# Nanobody mutations against a CheX-like domain

The target is a chemotaxis phosphatase CheX-like domain-containing protein from Planctomycetota.

Target sequence: MAPDSMMENIALDIAESTKILFETMVMLDLQHTASFLTDDNHIKTDIIGMVSFTGKYYGVIALFCSQKFSLKIASNLLMTEVTQLTMEVKDAIGEIAKMIADTVRMKISAYYGDMHLSVPVVITGGSISITAINDYPAISDATLSCFSSDPWLIMPFTSHNEKFNIGLLLKESNK

Starting nanobody, numbered sequentially along the chain: EVQLVESGGGVVQPGGSLRLSCVASRIDVSNQAMAWYRQTPGNQRDWLATILSSGNPSYADSVKGRFTVSRDNAKNTVYLQMNSLRPEDTALYYCRDLYKDYWGQGTLVTVSS

Modelled complex:
């Protein structure tokens, strides 16, 4: 499913910012391909770095990568060889997720208003389902993420035969 | 516009200590991965230390145990505490914002007897 023109422009901006981030912080070149929408909330990946948004809109920005690529990200970011999935790798993935989320917030705030970001959450596993449970309109601490059935915007990348995806899920809070 | 200004360099004897400061403007250092590098004439900049937005530091082997990176959010400042300085630590020291690839202009450290 192809995104509309506004979502496509947002996806291109996020993809370009992600490429710059990887070139500067991680010293890796990314190649990105056409973004797409999916309503399949079952994501098969080894590692997810995730940050939720709250405000007038709520949602999630997530990065999805293999364990192998996560080790490469961590090794380059931390300037040391890391060969095992340690807390250092999770910290590195969380840092990247936070930086991408900050970029997304800045790009979309002109359209959707100010948003609060959660701390990054790093999830490891071979098959992970991310599902919005429901709206909790009375929740005062806007760190709770509520995923909806709205489609994910997927921004795919490759680096030297490794796959890396950015996913954005965004929904207006008044629904 | 983002600016990073290093200070605290100077001349010190071997075994001495210095604390370098990197004062940032137009970014919040508490939300950024920040790093220290140094450069001798004719050489590439060498990475020394990184402090992640989480506060977790990492260090090059050549300085591990002698240098400590930290930050003070109230002053929007990142520090490099340098102890047990050696003549090979003589260099121009730079602060870097890793995300936007901003660099300061550097502060000179000279370690000599």
């Amino acid at each position: 499913m192809a995104p509309d023109s506004m979502m496509e422009n947002i996806a291109l901006d996020i993809a370009e910012s992600t490429k710059i981030l990887f070139e500067t912080m991680v010293m890796l070149d990314l190649q990105h391909t056409a973004s797409f929408l999916t309503d399949d909330n079952h994501i098969k990946t080894d590692i997810i770095g995730m940050v939720s948004f709250t405000g007038k809109y709520y949602g999630v920005i997530a990065l999805f990568c293999s364990q192998k690529f996560s080790l490469k990200i961590a090794s380059n970011l931390l300037m040391t060889e890391v060969t095992q999935l340690t807390m250092e790798v999770k910290d590195a993935i969380g840092e990247i997720a936070k930086m991408i989320a900050d970029t997304v917030r800045m790009k979309i705030s002109a359209y959707y208003g100010d948003m609060h970001l959660s701390v990054p959450v790093v999830i490891t596993g071979g098959s992970i389902s991310i599902t919005a449970i429901n709206d909790y309109p009375a929740i005062s601490d806007a760190t709770l993420s509520c995923f909806s059935s709205d489609p994910w915007l997927i921004m795919p990348f490759t680096s030297h035969n490794e796959k890396f995806n950015i996913g954005l899920l965004l929904k207006e809070s008044n629904k | 516009e983002v600016q990073l200004v290093e200070s605290g360099g100077g001349v010190v004897q071997p075994g001495g200590s210095l604390r370098l400061s990197c004062v940032a403007s137009r970014i919040d250092v508490s939300n950024q991965a920040m790093a220290w590098y140094r450069q001798t004439p004719g050489n590439q900049r060498d990475w020394l230390a990184t402090i992640l937005s989480s506060g977790n530091p990492s260090y090059a082997d050549s300085v591990k145990g002698r240098f400590t990176v930290s930050r003070d959010n109230a002053k929007n400042t990142v520090y490099l505490q340098m102890n047990s300085l050696r003549p090979e630590d003589t260099a121009l020291y730079y602060c870097r914002d890793l995300y936007k690839d901003y660099w300061g202009q550097g502060t000179l450290v000279t370690v000599s007897s």

All structures and binding outcomes here are computational predictions, not measurements.

## Leu52Val + Asn56Thr + Leu98Arg

Leu52Val + Asn56Thr + Leu98Arg is predicted to underperform the baseline, the best design so far. In the starting nanobody's CDR2, Leu52 lies against target Leu77, Asp91 and Glu95, and Asn56 hydrogen-bonds to Asp91. In CDR3, Leu98 rests on target Met25. The variant cannot be placed reliably, but valine's shorter reach and a charge beside methionine are plausible costs.

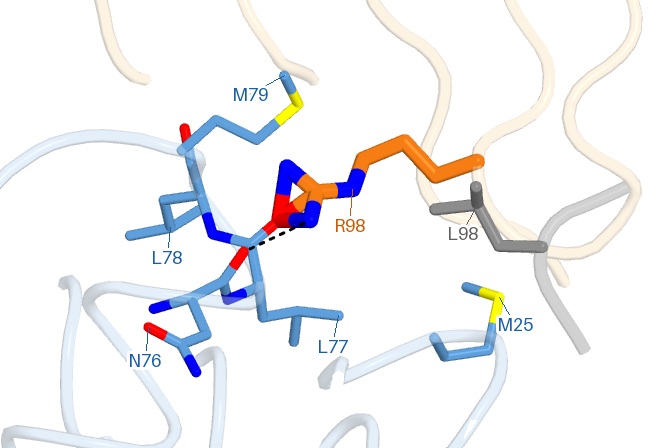
Leu98Arg near target Met25, Leu77 and Leu78, with the old side chain gray, the new one orange and target residues blue. Only one of the repeated predictions is pictured each time, with dashes for its possible hydrogen bonds; some don't hold up in repeat predictions, and the text doesn't count them.

## Ser53Asn + Tyr99Ile

With Ser53Asn + Tyr99Ile, the modelled interaction suffers. Ser53 in CDR2 hydrogen-bonds to target Glu95 through both backbone and side chain. Tyr99 in CDR3 covers target Leu21, Met25 and Met99 and hydrogen-bonds to Thr24 and Thr103. No dependable pose emerges. Isoleucine lacks tyrosine's reach and polar tip, while asparagine may not reproduce serine's bonding geometry.

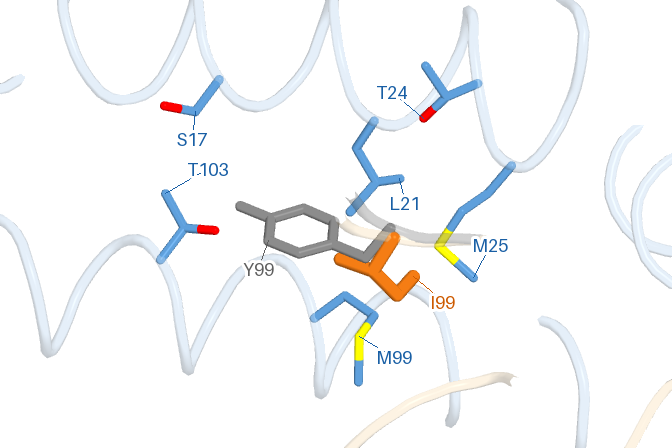
Tyr99Ile, overlaid on the baseline pose, near target Leu21, Met25, Met99 and Thr103.

## Leu98Met + Tyr99Ile

Leu98Met + Tyr99Ile brings a decline in predicted affinity. Both CDR3 positions normally contact target Met25, and both stay hydrophobic, yet the binding mode becomes uncertain. Greasy side chains alone apparently do not satisfy this patch.

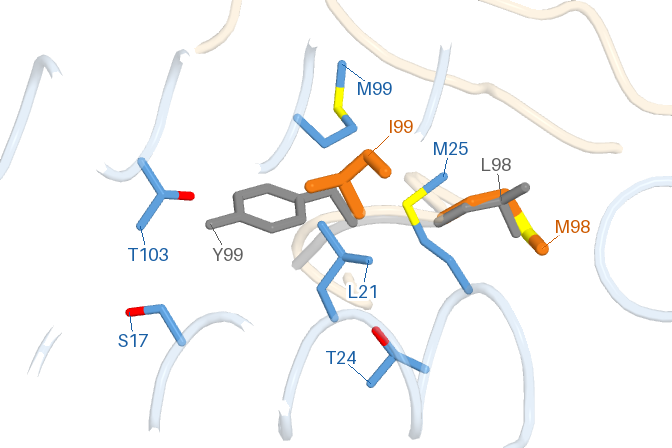
Tyr99Ile and Leu98Met, overlaid on the baseline pose, near target Leu21, Met25 and Met99.

## Ser53Lys + Leu98Ile + Tyr99Gln

Ser53Lys + Leu98Ile + Tyr99Gln is likely a setback, with no trustworthy model of the complex. Lysine removes the hydroxyl that bonds to target Glu95 and brings positive charge near target Lys98. Isoleucine and glutamine also reshape the CDR3 surface facing target Met25, so the cause cannot be separated.

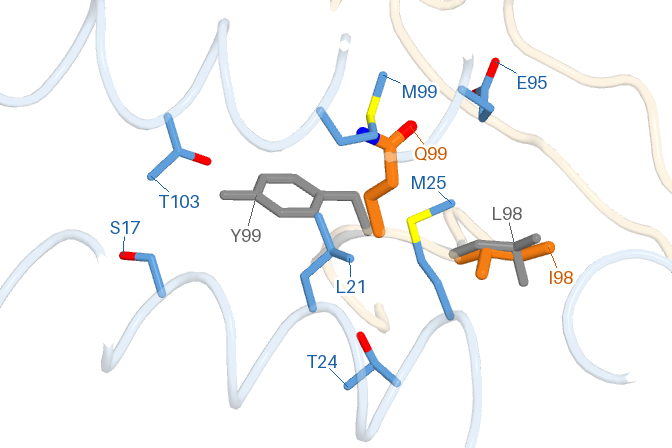
Tyr99Gln and Leu98Ile, overlaid on the baseline pose, near target Leu21, Met25 and Met99.

## Arg96Tyr + Tyr99His

For Arg96Tyr + Tyr99His, computed binding decreases. Arg96 in CDR3 hydrogen-bonds to the backbone of target Thr24, which tyrosine may be unable to do. Histidine keeps a ring at position 99 but may fall short of target Thr103. The pose is too uncertain to check either idea.

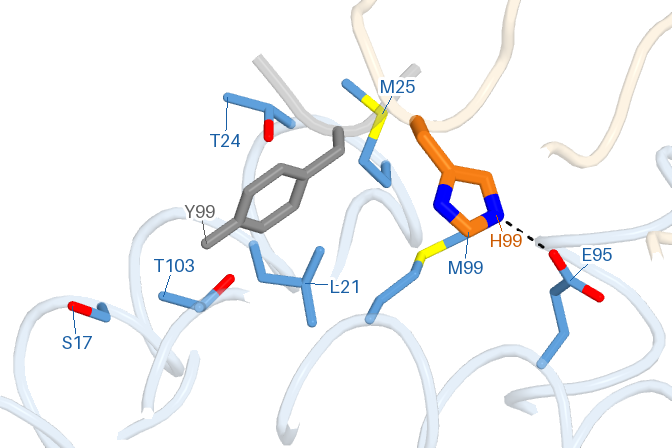
Tyr99His near target Leu21, Thr24, Met25 and Thr103.

## Asp28Ile + Gln32Tyr + Asn56Ser

Asp28Ile + Gln32Tyr + Asn56Ser is predicted to outperform the baseline. In CDR1, Gln32 only grazes target Glu95 and Met99, whereas Tyr32 settles against Met99, a favorable pairing of aromatic ring and methionine. Ser56 keeps the hydrogen bond to target Asp91, and position 28 makes no lasting contact before or after. The new packing is a plausible explanation, though it is not isolated. All three mutations enter the baseline.

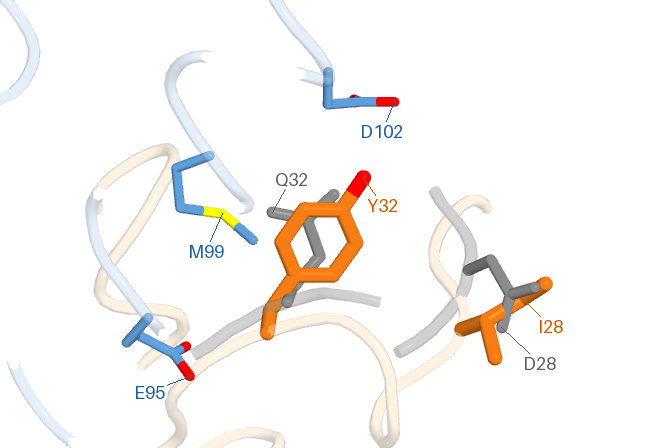
Gln32Tyr and Asp28Ile, with target Glu95, Met99 and Asp102.

## Ala33Thr + Ser54Thr + Ser56Asp

Under Ala33Thr + Ser54Thr + Ser56Asp, the predicted interaction suffers badly, and no reliable pose remains. Ala33 in CDR1 sits close enough to target Glu95 for a backbone hydrogen bond, so a branched side chain may crowd it. Ser54 in CDR2 only brushes target Asp91 and Glu95. Asp56 replaces a hydrogen-bond donor to Asp91 with a negative charge that probably repels it.

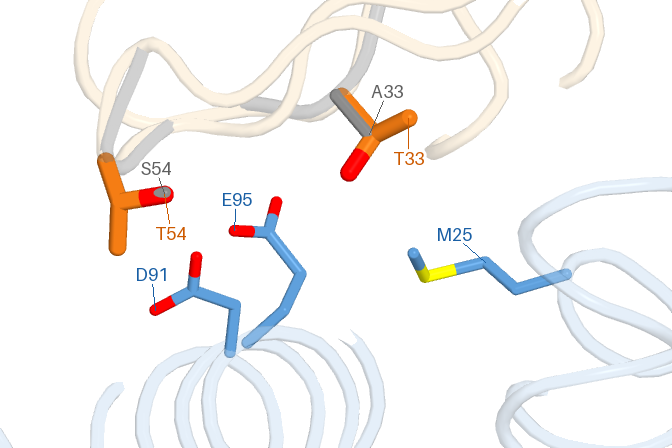
Ala33Thr and Ser54Thr, overlaid on the baseline pose, near target Asp91 and Glu95.

## Ala33Val + Arg96Phe

Ala33Val + Arg96Phe gives a steep decline in expected affinity and an unresolved binding mode. Valine again adds bulk beside the backbone bond to target Glu95. Arg96 contacts target Thr24 only lightly in this baseline, making position 33 the likelier cause, although phenylalanine also removes a charge and its hydrogen-bond donors.

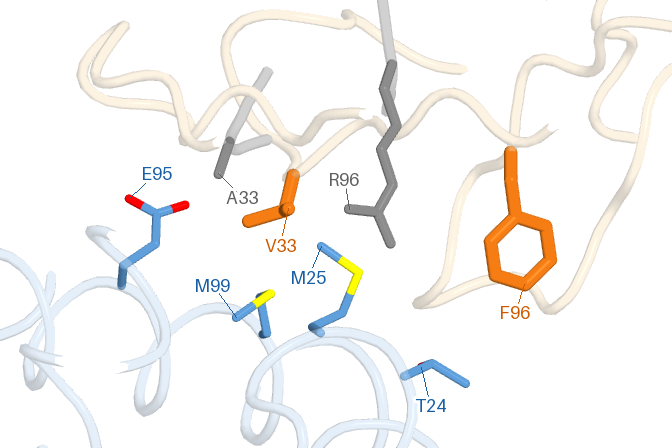
Ala33Val and Arg96Phe near target Thr24, Met25 and Glu95.

## Leu52Pro + Ser56Asn + Leu98Ile

Leu52Pro + Ser56Asn + Leu98Ile is likely a major setback, and the variant finds no convincing placement. Leu52 spans target Leu77, Leu78, Asp91 and Glu95. Proline cannot reach as far and may distort CDR2. The other mutations look milder: Asn56 bonds to Asp91 in the starting design, and Leu98 now only skims target Thr24, Met25 and Leu77.

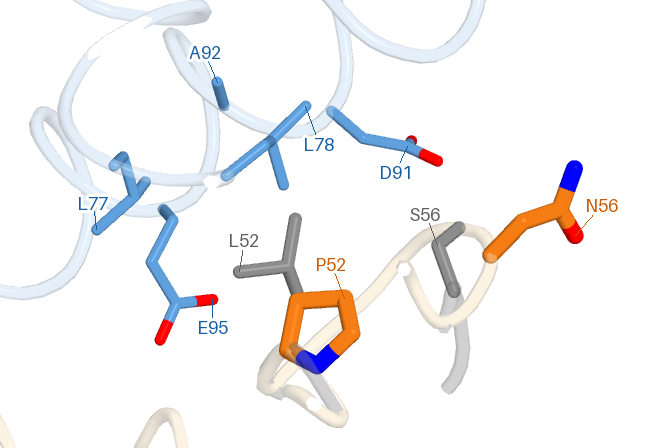
Leu52Pro and Ser56Asn, overlaid on the baseline pose, near target Leu77, Leu78 and Asp91.

## Ala33Val + Ser53Asp + Leu98His

With Ala33Val + Ser53Asp + Leu98His, predicted binding decreases sharply. Ala33 and Ser53 both hydrogen-bond to target Glu95, so this variant may crowd that glutamate while confronting it with a like charge. Histidine also adds polarity near target Met25. Without a credible pose, these remain inferences.

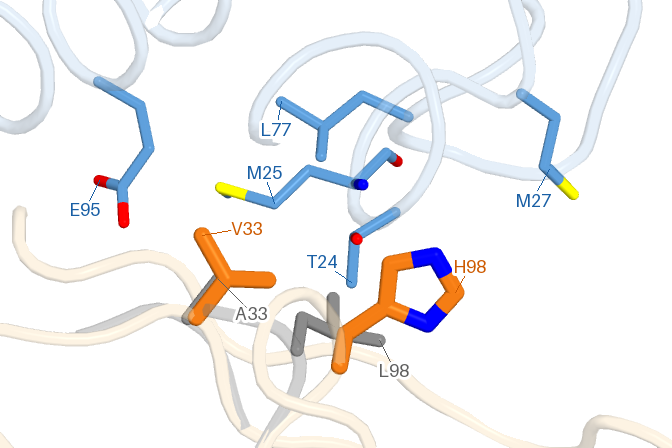
Leu98His and Ala33Val, overlaid on the baseline pose, near target Met25, Leu77 and Glu95.

## Ser30His + Arg96His

Ser30His + Arg96His is expected to underperform the baseline. His30 in CDR1 stays as marginal to target Lys98 as serine is, and His96 loses arginine's light contact with target Thr24. These small contact changes do not clearly explain the result.

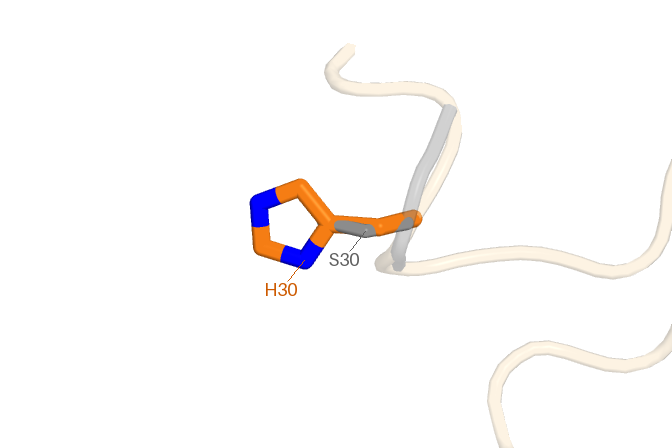
Ser30His, with no target residue close enough to be drawn.

## Asn31Lys + Ser54Asn

With Asn31Lys + Ser54Asn, the computed interaction suffers. Both positions go from glancing contacts to hydrogen bonds: Lys31 in CDR1 to target Lys98 through backbone, and Asn54 to target Asp91. Ser53 also gains packing against Lys98. However, Lys31 sits near the like-charged target Arg105, Leu52 loses target Leu77, and Tyr99 loses target Met25. Repulsion and lost packing may outweigh the new bonds.

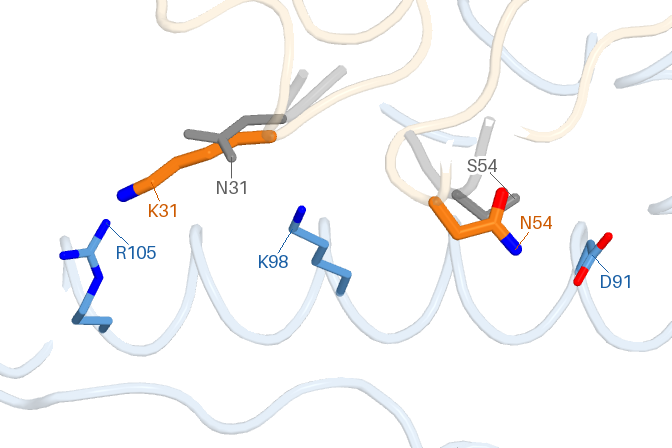
Asn31Lys and Ser54Asn near target Asp91, Lys98 and Arg105.

## Tyr32Arg + Ser56Asn + Leu98Gly

Tyr32Arg + Ser56Asn + Leu98Gly yields a decline in modelled affinity, with no well-defined pose. Arginine removes the ring lying on target Met99, and asparagine restores the original partner of target Asp91. Glycine deletes the side chain near target Met25 and may loosen CDR3.

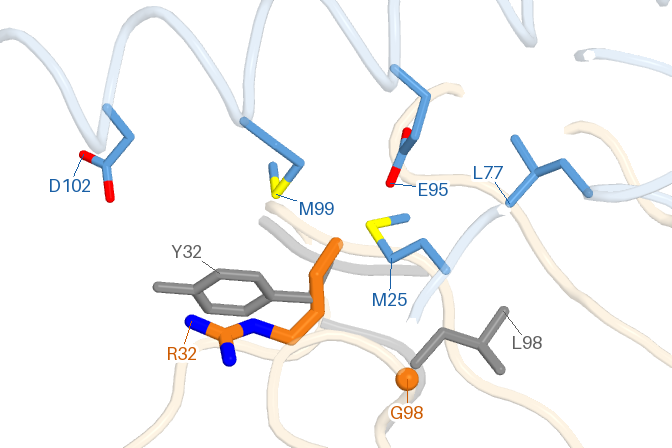
Leu98Gly and Tyr32Arg, overlaid on the baseline pose, near target Met25, Leu77 and Met99.

## Ser54Arg + Ser56Thr

Ser54Arg + Ser56Thr is likely a large improvement. Where Ser54 hardly reaches the target, Arg54 lies against Asp91, bringing positive charge to an acidic patch. Thr56 keeps the hydrogen bond to Asp91 and adds packing against target Glu88. Both mutations join the baseline.

Elsewhere, Asn31 gains a backbone hydrogen bond to target Lys98, Tyr32 bonds to target Asp102, and Leu52 reaches target Ala92. Framework Trp47 loses target Leu78, and Tyr99 loses target Met25. Thr56 also appears in the first variant, so that loss may stem from its companion mutations.

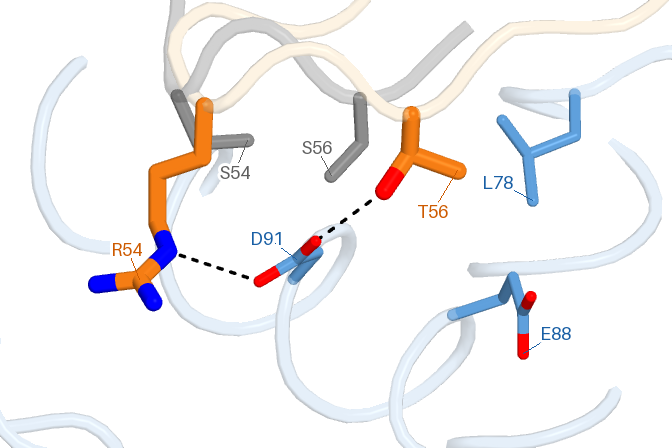
Ser56Thr and Ser54Arg near target Leu78, Glu88 and Asp91.

## Pro57Lys + Tyr99Lys + Lys100Phe

For Pro57Lys + Tyr99Lys + Lys100Phe, predicted binding increases. In the baseline, Tyr99 contacts target Met99 and hydrogen-bonds to Thr103. Lys99 gives up those bonds but lays its aliphatic stem across target Leu21, Met25 and Met99 and forms a salt bridge with Asp102. This pairing of length and terminal charge, absent from isoleucine, glutamine and histidine, probably suits the site.

Position 57 in CDR2 stays clear of the target, and Phe100 in CDR3 drops lysine's faint contact with target Met106, though either could act indirectly. Thr56 gains packing on target Asp91, while the hydrogen bonds from Asn31 and Tyr32 disappear. All three mutations carry forward.

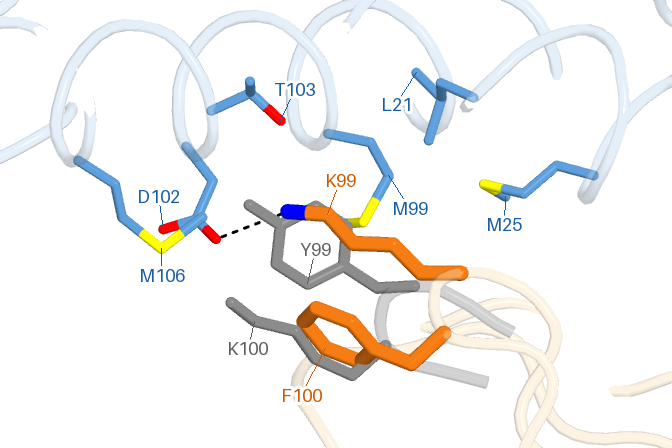
Tyr99Lys and Lys100Phe near target Leu21, Met25, Met99 and Asp102.

## Leu52Ile + Arg54Thr + Thr56Tyr

Leu52Ile + Arg54Thr + Thr56Tyr is predicted to fall far below the baseline. Ile52 keeps target Asp91 and Glu95 but loses Leu77, Leu78 and Ala92, suggesting that leucine's shape matters. Thr54 still touches Asp91 but lacks the salt bridge Arg54 makes in this baseline. Tyr56 reaches target Leu78 but forfeits the hydrogen bond to Asp91. Its added packing, and that of Ser53 on target Lys98, apparently cannot compensate.

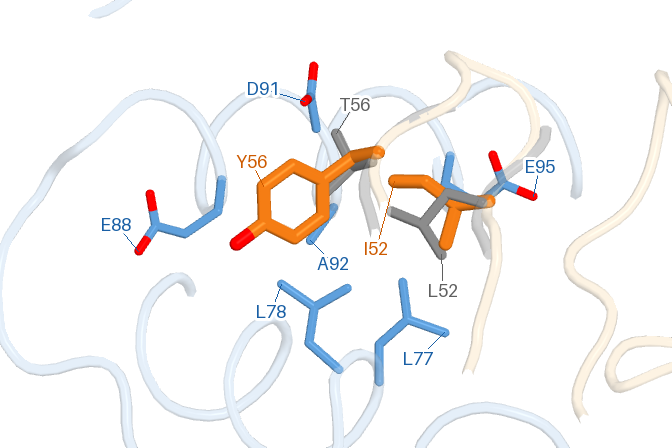
Leu52Ile and Thr56Tyr near target Leu77, Leu78, Glu88, Asp91 and Ala92.

## Ala33Phe + Leu52Phe + Ser53Leu

With Ala33Phe + Leu52Phe + Ser53Leu, the modelled interaction suffers severely, leaving no reliable pose. All three positions contact target Glu95, and all three grow. The rings probably overfill the space, while leucine removes the hydroxyl from a serine that now bonds to target Glu95 and Lys98.

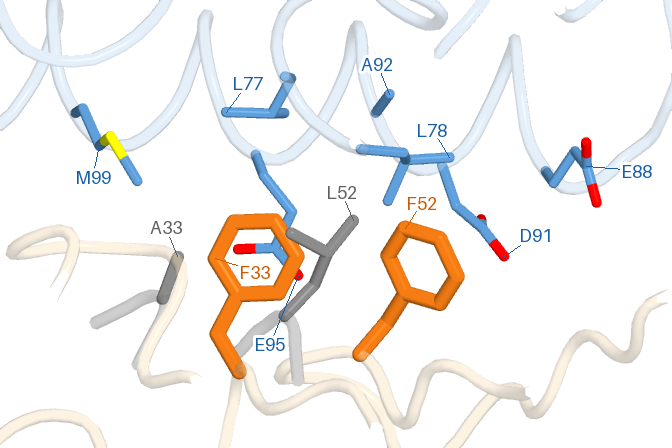
Leu52Phe and Ala33Phe near target Leu77, Leu78, Glu95 and Met99.

## The resulting design

The best design overall carries Asp28Ile + Gln32Tyr + Ser54Arg + Asn56Thr + Pro57Lys + Tyr99Lys + Lys100Phe. It is predicted to bind far better than the start, with a confidently modelled interface.

Final sequence: EVQLVESGGGVVQPGGSLRLSCVASRIIVSNYAMAWYRQTPGNQRDWLATILSRGTKSYADSVKGRFTVSRDNAKNTVYLQMNSLRPEDTALYYCRDLKFDYWGQGTLVTVSS

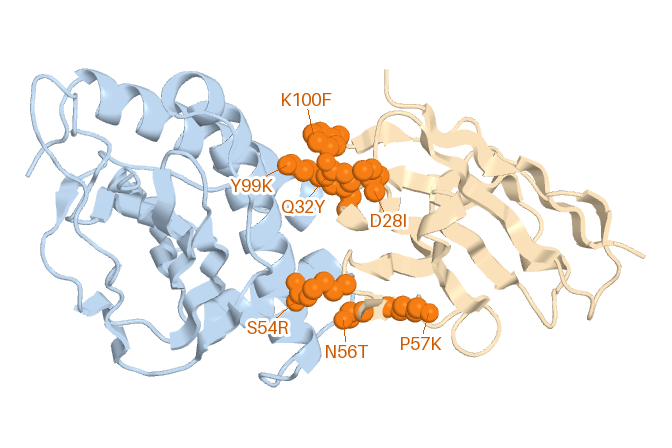
The whole final complex, with the target pale blue, the binder pale orange and side chains that differ from the start as orange spheres.

## What the target wants

The predictions favor positive charge and hydrogen-bond donors facing the target's acidic helical surface. Arg54 and Thr56 engage target Asp91, while small residues, Ala33 and Ser53, bond to target Glu95. Leu52 links this surface to target Leu77 and Leu78, with Ser58 on Leu78 and Trp47 on target Met79 alongside.

At the methionine-rich patch, the models favor an aromatic Tyr32 on target Met99, Leu98 on target Met25, and a long, charged Lys99 that crosses the patch to reach target Asp102. Arg96 and Asp101 hold target Thr24. Ile28, Lys57 and Phe100 have no demonstrated role of their own.

The predictions argue against enlarging binder positions 33 or 53, replacing Leu52, Arg96 or Leu98, placing acids near target Asp91 or Glu95, and placing positive charge near target Arg105. Every variant combines mutations, so these preferences are inferred from patterns rather than from isolated effects.